# Mutating a nanobody against a methyltransferase DNA-binding domain protein

The target was a methylated-DNA-[protein]-cysteine S-methyltransferase DNA binding domain-containing protein from Bacteria candidate phyla.

Target sequence: MPKLKDQVITIVSWIPRGTVVSYGQVALIAGMPRAARQVGWLLGHMAESVNVPWWRVINNSGRISIKNSDFTLLDQKVRLENEGIKVSNDCTLNIEKYRFRPNKSFYKRFQLPTTYITYLITRYQL

Starting nanobody, numbered sequentially along the chain: QVQLQESGGGLVQAGGSLRLSCAASGRTLDDLAVGWYRQAPGKEREFVATIISEDGTLYADSVKGRFTISRDNAKNTVYLQMNSLKPEDTAVYYCAANERYRPGLSLSDERAYDYWGQGTQVTVSS

Folding the sequences together gives this model.
């Protein structure tokens, strides 16, 4: 079975510039719908040798929330703004405006069953 | 479908630098993960670095801080910039490309890769 860490690294790396996803969305794409908290922990504790666009992953409410000793919420805000995403002074954004909604070919890259992909698209509009 | 050709290897003294290139033909690299592996005589092939996207990279601990992997999509080429070279870096360097995510295999695992180049020799003299 693939480790959640390796899946998170791969999934997050393919999130396009100028878009965001929620922690729950990453967990869904990984085939582990209940793992959103674990996704958040993994992104905050990545080894120095691992470089992923962690700033593109936020709370489903639109609140930026990375907890990492090396980076602040301001650092995340600036990175998102450099990609054309408007982030309010209270560290929130309109997540539905910027949400990455992958097509079926993106999901098939992760070898998810077709029925599960249909479920994600129809149930969660992802 | 994808042919990979490494170049840029050679003889260099310790402390020196080299830049390896992995040029692709038959398909664009922009939606593939591309990695570098190396094999010294009498040793198993080992992971060096992978670029997953423009923003996603992984490094082996032994090269972290010294090597940098990058991608130039306009030239359909991935580079490995190798600085502060040591005699222990002497090896044949291979590039490899991953077209399909394989559940259970990290992108640091050579079995994750579908296409391989023929290799380029790097020799670091003391």
């Amino acid at each position: 079975m693939p480790k959640l860490k390796d899946q998170v690294i791969t999934i997050v790396s393919w999130i396009p510039r100028g878009t965001v996803v929620s922690y729950g969305q990453v967990a869904l794409i990984a085939g582990m719908p209940r793992a959103a908290r674990q996704v958040g922990w993994l992104l905050g504790h990545m080894a120095e040798s691992v470089n992923v666009p962690w700033w593109r992953v936020i709370n489903n409410s639109g609140r930026i929330s990375i907890k990492n000793s090396d980076f602040t919420l301001l650092d995340q805000k600036v990175r998102l703004e450099n990609e054309g995403i408007k982030v309010s002074n209270d560290c929130t954004l309109n997540i539905e405006k910027y949400r990455f909604r992958p097509n079926k070919s993106f999901y098939k890259r992760f070898q998810l069953p077709t029925t599960y992909i249909t479920y994600l698209i129809t149930r969660y509009q992802l | 479908q994808v042919q990979l050709q490494e170049s840029g290897g050679g003889l260099v003294q310790a402390g020196g630098s080299l830049r390896l290139s992995c040029a692709a033909s038959g398909r664009t690299l922009d939606d593939l993960a591309v990695g570098w592996y190396r094999q010294a005589p009498g040793k198993e092939r080992e992971f060096v670095a992978t670029i997953i996207s423009e923003d996603g990279t992984l490094y082996a601990d032994s090269v972290k801080g010294r090597f940098t992997i990058s991608r130039d999509n306009a030239k359909n080429t991935v580079y490995l910039q190798m600085n502060s070279l040591k005699p222990e870096d002497t090896a044949v360097y291979y590039c490899a490309a991953n077209e399909r995510y394989r559940p259970g295999l990290s992108l640091s695992d050579e079995r994750a890769y579908d296409y391989w180049g023929q290799g380029t020799q790097v020799t670091v003299s003391s």

All structures and mutational effects described here were computed by prediction rather than measured.

## 1. p.Gly56Leu and p.Thr57Tyr

The CDR2 pair p.Gly56Leu and p.Thr57Tyr came out far behind the starting design in the prediction. Gly56 had grazed target Ser13 and Asn51, while Thr57 had hydrogen-bonded to Asn51, including backbone to backbone. The mutant could not be placed reliably. Leucine may have needed more room than the glycine site offered, though the two mutations were not separated. The starting design remained the template, the basis for further mutants.

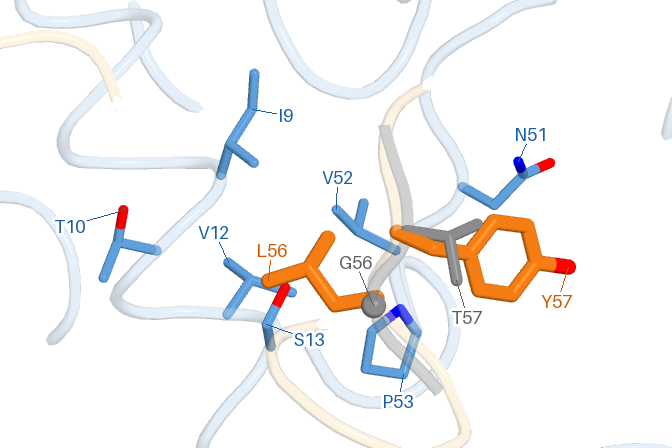
Mutations p.Gly56Leu and p.Thr57Tyr on the template's pose near target Ser13 and Asn51, with old side chains gray, new ones orange and target residues blue. The close-ups each come from a single predicted structure, whose polar contacts are dashed; the text follows the consensus of the predictions, so the two can differ.

## 2. p.Thr57Lys and p.Tyr101Ser

Predicted affinity decreased sharply with p.Thr57Lys and p.Tyr101Ser, and no convincing complex formed. In the template, Tyr101 of CDR3 lay against target Thr10, Arg109 and Phe110, with its backbone hydrogen-bonded to Arg109 and Gln111. Serine could in principle make those backbone bonds but could not replace the ring's broad surface, a plausible cause of the loss.

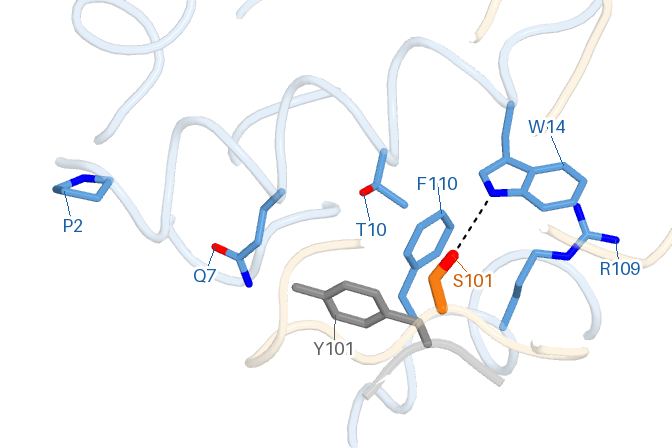
Mutation p.Tyr101Ser beside target Thr10, Trp14, Arg109 and Phe110.

## 3. p.Ile52Thr and p.Arg100Leu

Together, p.Ile52Thr and p.Arg100Leu were predicted to weaken binding greatly. Ile52 of CDR2 had rested on target Ser13 and Trp14, whereas Arg100 of CDR3 had only brushed target Gln111. The mutant's position was uncertain, but the old contacts pointed toward Ile52: threonine keeps the branching while bringing less hydrocarbon, and a hydroxyl, to the tryptophan.

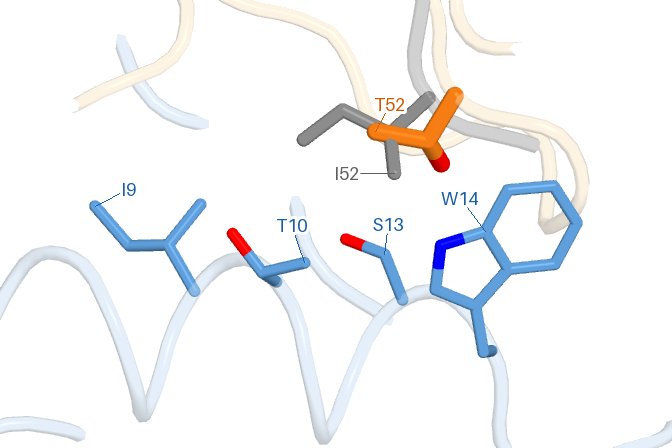
Mutation p.Ile52Thr overlaid on the template's pose by target Ser13 and Trp14.

## 4. p.Tyr59Phe, p.Arg100Gly and p.Gly104Arg

Computed binding went down with p.Tyr59Phe, p.Arg100Gly and p.Gly104Arg, so the template stayed. Phe59 in CDR2 preserved the backbone hydrogen bond to target Ser49. In CDR3, Gly100 remained marginal, position 104 made no lasting contact before or after, and Tyr101 gained packing against target Gln7. These contacts did not explain the decline, although removing one glycine and adding another may have altered the loop's preferred shape.

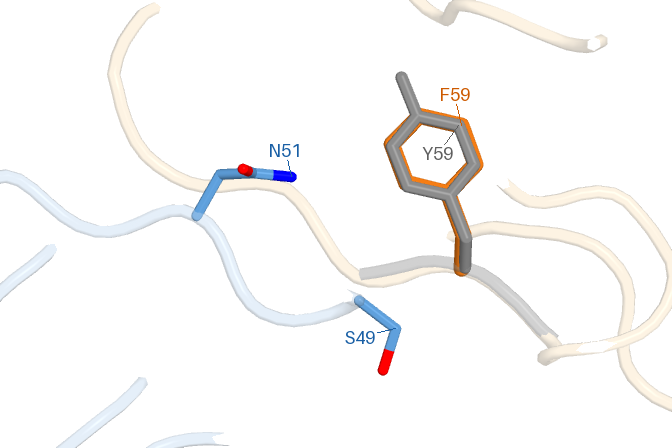
Mutation p.Tyr59Phe with target Ser49 and Asn51.

## 5. p.Thr57Arg, p.Tyr59Arg and p.Tyr101Phe

The mutant carrying p.Thr57Arg, p.Tyr59Arg and p.Tyr101Phe came out ahead in the prediction and became the template. Arg57 and Arg59 kept the backbone pairing with target Asn51 and Ser49, which needs no particular side chain. Threonine's additional bond to Asn51 disappeared, as did packing of the binder's framework Lys64 on target Ser49.

Phe101 retained the tyrosine's contacts and added target Trp14. A less polar ring may have settled more easily against the indole, but the arginines could also have contributed.

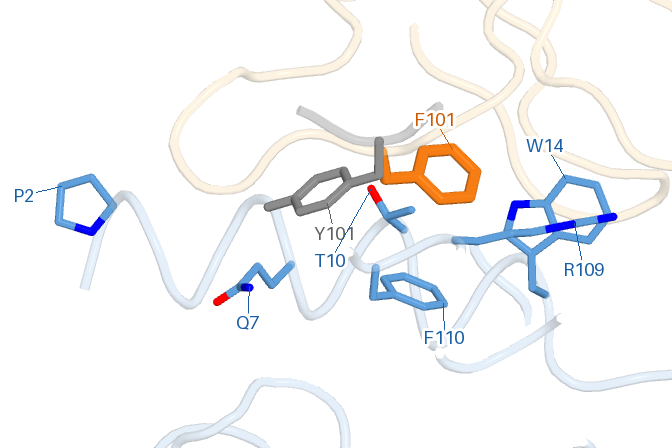
Mutation p.Tyr101Phe among target Thr10, Trp14, Arg109 and Phe110.

## 6. p.Ile52Ser, p.Gly56Tyr and p.Arg59Tyr

Combining p.Ile52Ser, p.Gly56Tyr and p.Arg59Tyr was computed to be strongly unfavorable and gave no dependable pose. Tyr59 had been accommodated in the starting design, so suspicion fell on the other two. Serine removed most of the side chain that had met target Ser13 and Trp14, and tyrosine put a large ring where Gly56 had skimmed target Ser13, Asn51 and Val52.

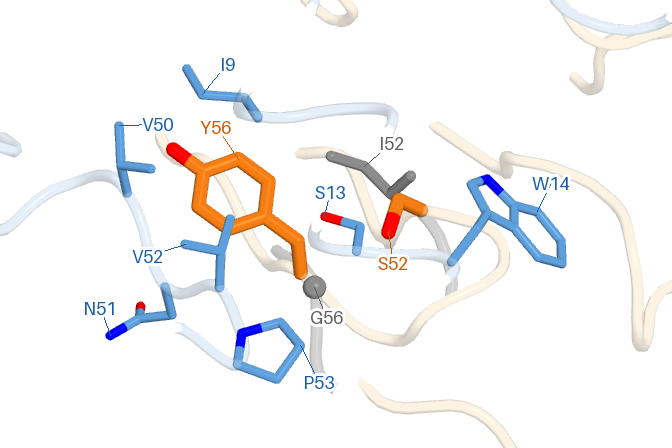
Mutations p.Gly56Tyr and p.Ile52Ser on the template's pose, near target Ser13, Trp14 and Asn51.

## 7. p.Ile52Ser and p.Leu58Ser

With p.Ile52Ser and p.Leu58Ser, predicted affinity decreased steeply. The template's Leu58 had lain against target Ile9 and Val50, and its Ile52 against Ser13 and Trp14. Small polar side chains probably stripped CDR2 of much of its hydrophobic footing, though the modelled complex was too uncertain to show this directly.

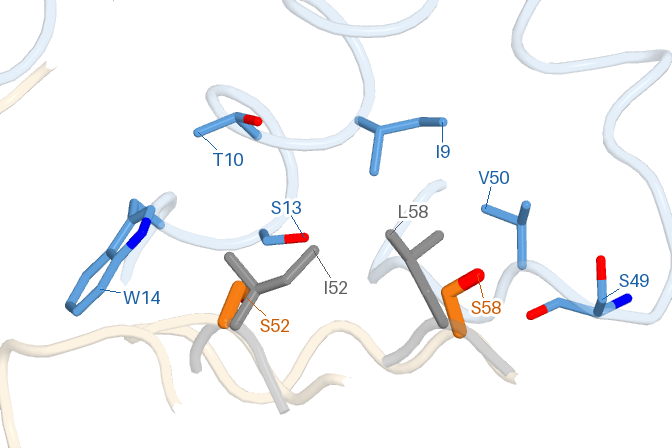
Mutations p.Leu58Ser and p.Ile52Ser superposed on the template's pose, facing target Ile9, Trp14 and Val50.

## 8. p.Asp31Phe and p.Leu58Ser

The pairing of p.Asp31Phe and p.Leu58Ser fell far behind the template in the prediction. In CDR1, Phe31 packed against target Trp14 and Arg109, which aspartate had scarcely reached. Ser58 still met target Val50 but lost Ile9. Elsewhere, binder Ser53 stopped packing against target Ser13, and binder Phe101 against target Arg109. Losing the leucine may have outweighed the new aromatic contact, or Phe31 may itself have disturbed its neighbors.

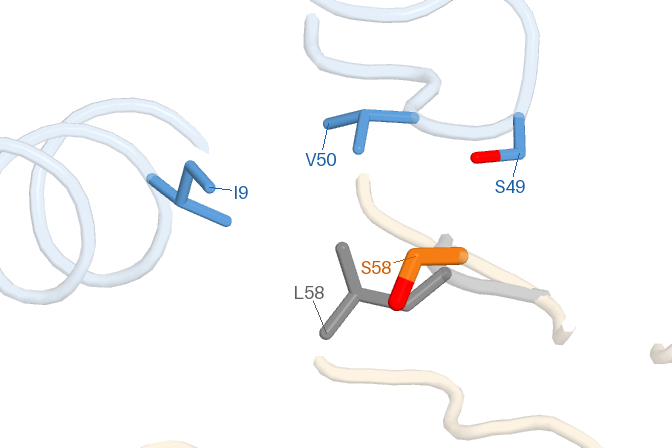
Mutation p.Leu58Ser opposite target Ile9, Ser49 and Val50.

## 9. p.Ile52Thr and p.Phe101Tyr

Computed binding went down markedly with p.Ile52Thr and p.Phe101Tyr, leaving no well-defined complex. The second mutation merely restored the tyrosine that had sat against target Thr10, Arg109 and Phe110 at the start. As in the third mutant, the likelier cause was a smaller, more polar residue 52 facing target Trp14.

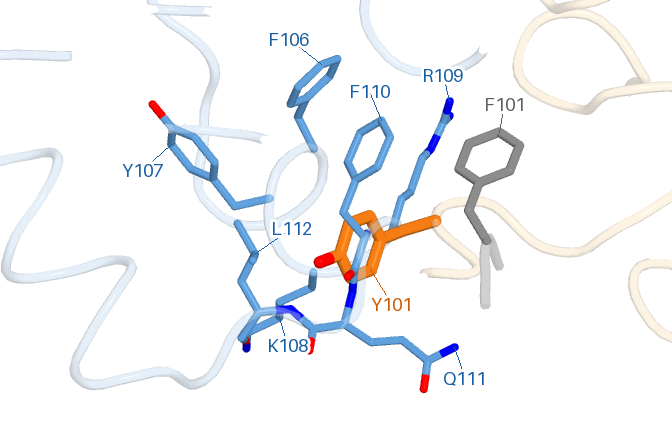
Mutation p.Phe101Tyr laid onto the template's pose, with target Arg109, Phe110 and Gln111.

## 10. p.Ile52Arg, p.Glu99Tyr and p.Ser106Gly

A large decrease in predicted affinity followed p.Ile52Arg, p.Glu99Tyr and p.Ser106Gly, and the nanobody found no reliable orientation. In the template's CDR3, Glu99 had made no persistent contact and Ser106 had only grazed target Asp6. A long, charged arginine was probably a poor substitute for compact isoleucine against target Ser13 and Trp14, although changes in CDR3 shape could not be excluded.

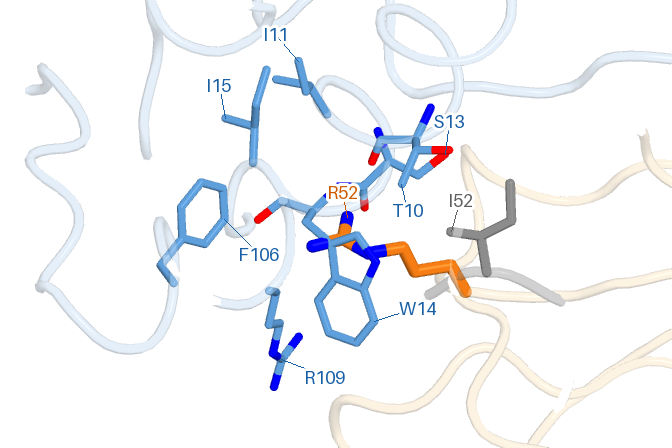
Mutation p.Ile52Arg on the template's pose, near target Thr10, Ser13 and Trp14.

## 11. p.Asp31Trp, p.Ile52Asn and p.Gly56Asn

The set p.Asp31Trp, p.Ile52Asn and p.Gly56Asn was predicted to weaken binding severely. Asparagine is close to isoleucine in size, but at position 52 it offered target Trp14 a polar amide in place of hydrocarbon. The other mutations added bulk where Asp31 and Gly56 had made only glancing contact. Without a trustworthy pose, any of the three could have contributed.

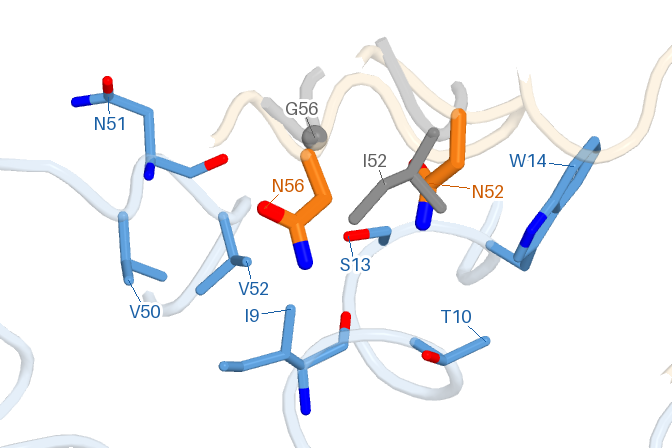
Mutations p.Gly56Asn and p.Ile52Asn overlaid on the template's pose by target Ser13, Trp14 and Asn51.

## 12. p.Ser53Leu and p.Ser106His

The prediction put p.Ser53Leu with p.Ser106His far behind the template, with no settled binding mode. Ser53 in CDR2 had nestled against target Ser13 and Trp14 and hydrogen-bonded to the Ser13 backbone. Leucine lacks the hydroxyl and needs more space, so it may have both broken the bond and crowded the helix. The effect of histidine near target Asp6 was not separable.

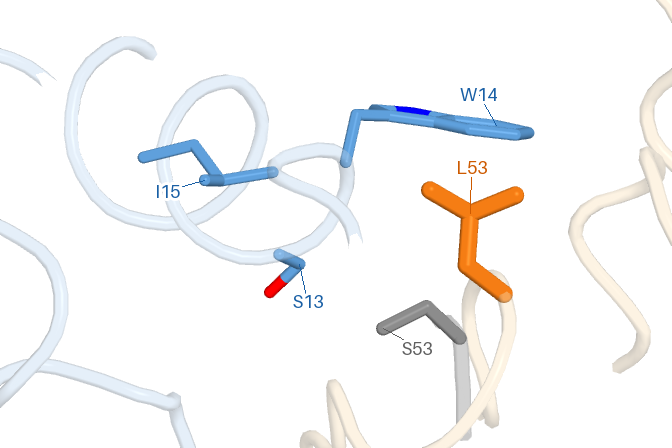
Mutation p.Ser53Leu next to target Ser13, Trp14 and Ile15.

## 13. p.Ile52Thr and p.Ser106Gly

Introducing p.Ile52Thr and p.Ser106Gly was computed to be highly unfavorable, and the pose was again unresolved. Ser106 had made little contact, whereas Ile52 had covered target Ser13 and Trp14. Thr52 had now fared badly with three different partners, which suggested that even modest trimming of this hydrophobic contact was costly.

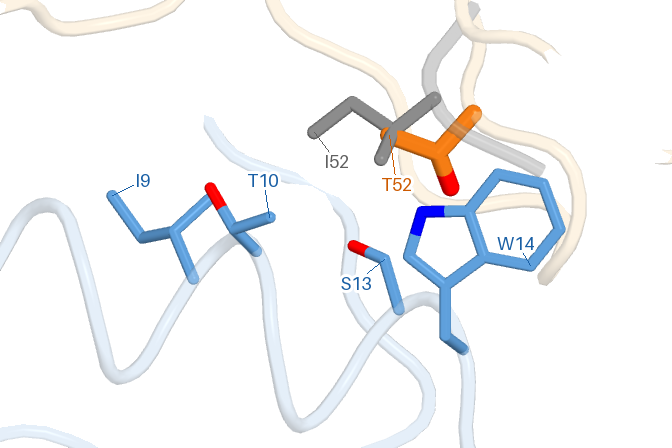
Mutation p.Ile52Thr placed on the template's pose, with target Ile9, Thr10, Ser13 and Trp14.

## 14. p.Asp55Tyr and p.Gly56Tyr

Predicted affinity dropped heavily with p.Asp55Tyr and p.Gly56Tyr, and no credible complex emerged. Binder Asp55 had leaned on target Pro53 and formed a salt bridge with target Arg56, which neutral tyrosine could not reproduce. Replacing Gly56 may also have crowded or strained the CDR2 turn, since glycine allows backbone angles that other residues resist.

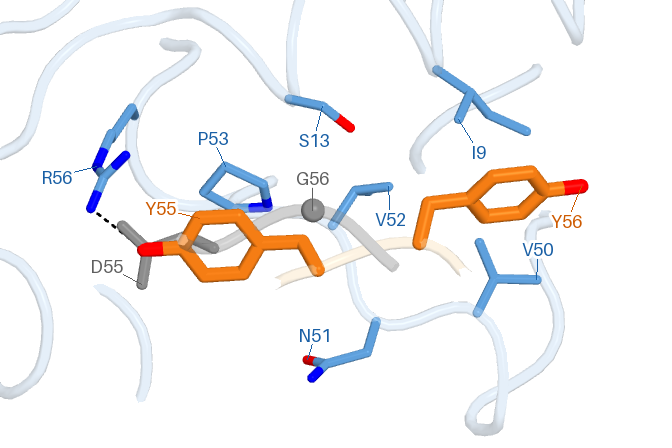
Mutations p.Asp55Tyr and p.Gly56Tyr near target Asn51, Pro53 and Arg56.

## 15. p.Arg100Tyr and p.Phe101Tyr

Computed binding went up with p.Arg100Tyr and p.Phe101Tyr, and both were carried into the template. Tyr100 packed against target Gln111, which arginine had only brushed. Tyr101 stayed on target Thr10 and Arg109 and now hydrogen-bonded to Trp14, giving up phenylalanine's packing on Trp14 and Phe110 and its backbone bonds to Arg109 and Gln111.

The new ring at 100 may have compensated for those losses, though neither mutation was tested alone. Position 101 evidently accepted either aromatic residue in a suitable setting.

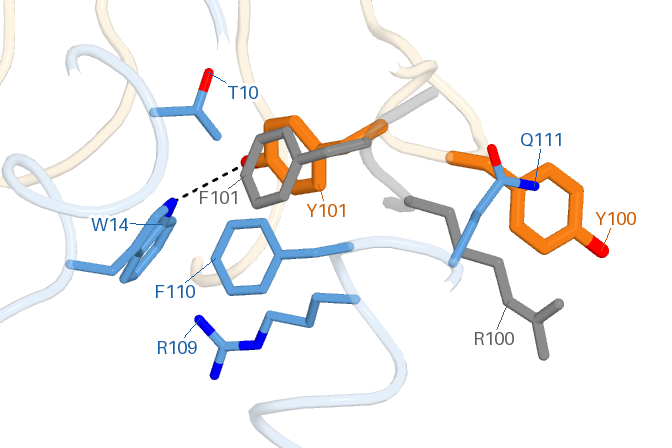
Mutations p.Phe101Tyr and p.Arg100Tyr with target Thr10, Trp14, Arg109 and Gln111.

## 16. p.Arg57Tyr and p.Leu107Phe

The combination of p.Arg57Tyr and p.Leu107Phe was predicted to strengthen binding and became the template. Tyr57 kept the backbone bond to target Asn51 and added packing against it. In CDR3, Phe107 rested on target Thr10, which leucine had hardly reached. Both rings plausibly covered surface left underused before.

Other contacts shifted too. The backbone of binder Ile52 gained a hydrogen bond to target Trp14, and framework Asp61 gained one to target Ser49, while binder Ser53 lost its packing on Trp14. Binder Tyr101 regained target Phe110 but lost its Trp14 hydrogen bond and Arg109 packing. The benefit may therefore have involved a broader reseating.

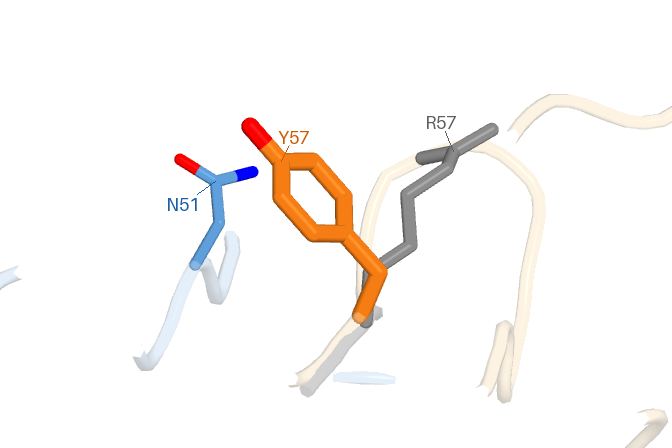
Mutation p.Arg57Tyr alongside target Asn51.

## 17. p.Ile52Ser and p.Tyr101Pro

The mutant with p.Ile52Ser and p.Tyr101Pro came out far behind in the prediction and could not be positioned with confidence. Both original side chains had met target Trp14, with Ile52 also on Ser13 and Tyr101 on Thr10 and Phe110. The pair probably removed packing from both loops at once, and proline may additionally have distorted CDR3.

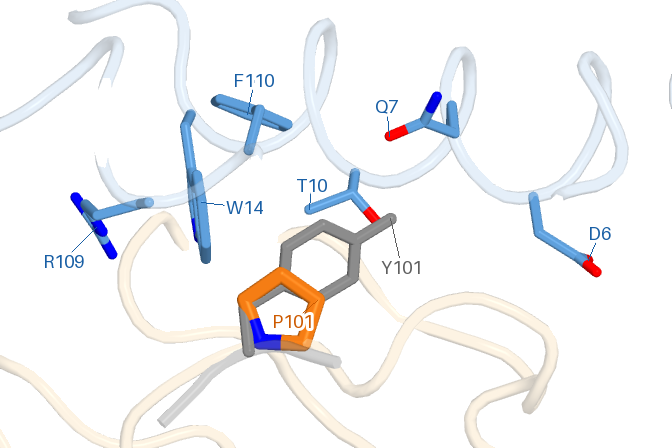
Mutation p.Tyr101Pro on the template's pose, among target Thr10, Trp14 and Phe110.

## 18. p.Ile52Tyr and p.Ser53Tyr

With p.Ile52Tyr and p.Ser53Tyr, computed binding went down sharply, and the template was kept. Ile52 and Ser53 had fitted closely against the target helix at Ser13 and Trp14. The mutant had no reliable pose, but two rings probably exceeded the available space and sacrificed the serine's hydrogen bond.

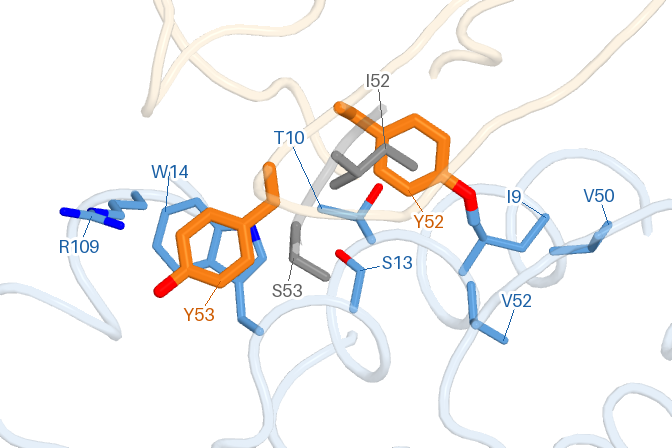
Mutations p.Ile52Tyr and p.Ser53Tyr by target Thr10, Ser13 and Trp14.

## The final design and what the target favors

The best design was mutant 16, far ahead of the start in predicted binding. It carried p.Thr57Tyr, p.Tyr59Arg, p.Arg100Tyr and p.Leu107Phe, and its interface was modelled with confidence.

Final sequence: QVQLQESGGGLVQAGGSLRLSCAASGRTLDDLAVGWYRQAPGKEREFVATIISEDGYLRADSVKGRFTISRDNAKNTVYLQMNSLKPEDTAVYYCAANEYYRPGLSFSDERAYDYWGQGTQVTVSS

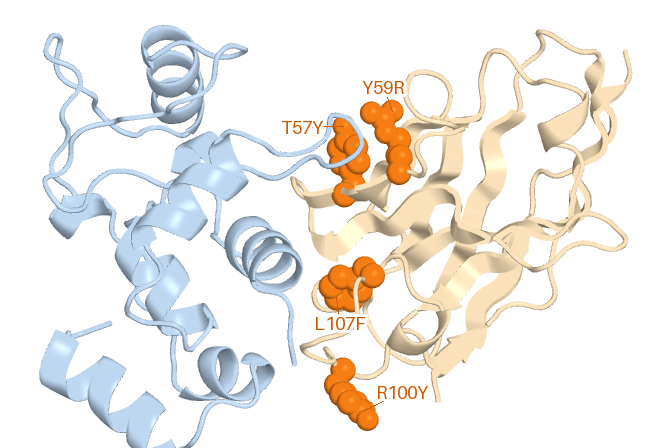
The final complex, with the target pale blue, the binder pale orange and side chains differing from the start as orange spheres.

The predictions favored a close CDR2 fit against target Ser13 and Trp14, with isoleucine at binder position 52, a small hydrogen-bonding serine at 53 and glycine at 56. Binder Leu58 supplied hydrophobic contact with target Ile9 and Val50. Charge pairing completed this part of the site: binder Glu54 with target Arg17, Asp55 with target Arg17 and Arg56, and Lys64 with target Glu48.

Binder positions 57 and 59 bonded through their backbones to target Asn51 and Ser49 and accepted varied side chains, with Tyr57 adding packing. In CDR3, the predictions favored tyrosine or phenylalanine at 101, facing target Thr10, Trp14 and Phe110, and Pro103 lay against target Phe110 and Gln111. Further rings at 100 and 107 accompanied predicted gains.

The predictions disfavored mutants that made Ile52 polar or bulky, enlarged Ser53 or Gly56, shortened Leu58, neutralized Asp55 or removed the ring at 101. Since every mutant combined changes, these preferences remained inferences, with the need for Ile52 the most consistently supported.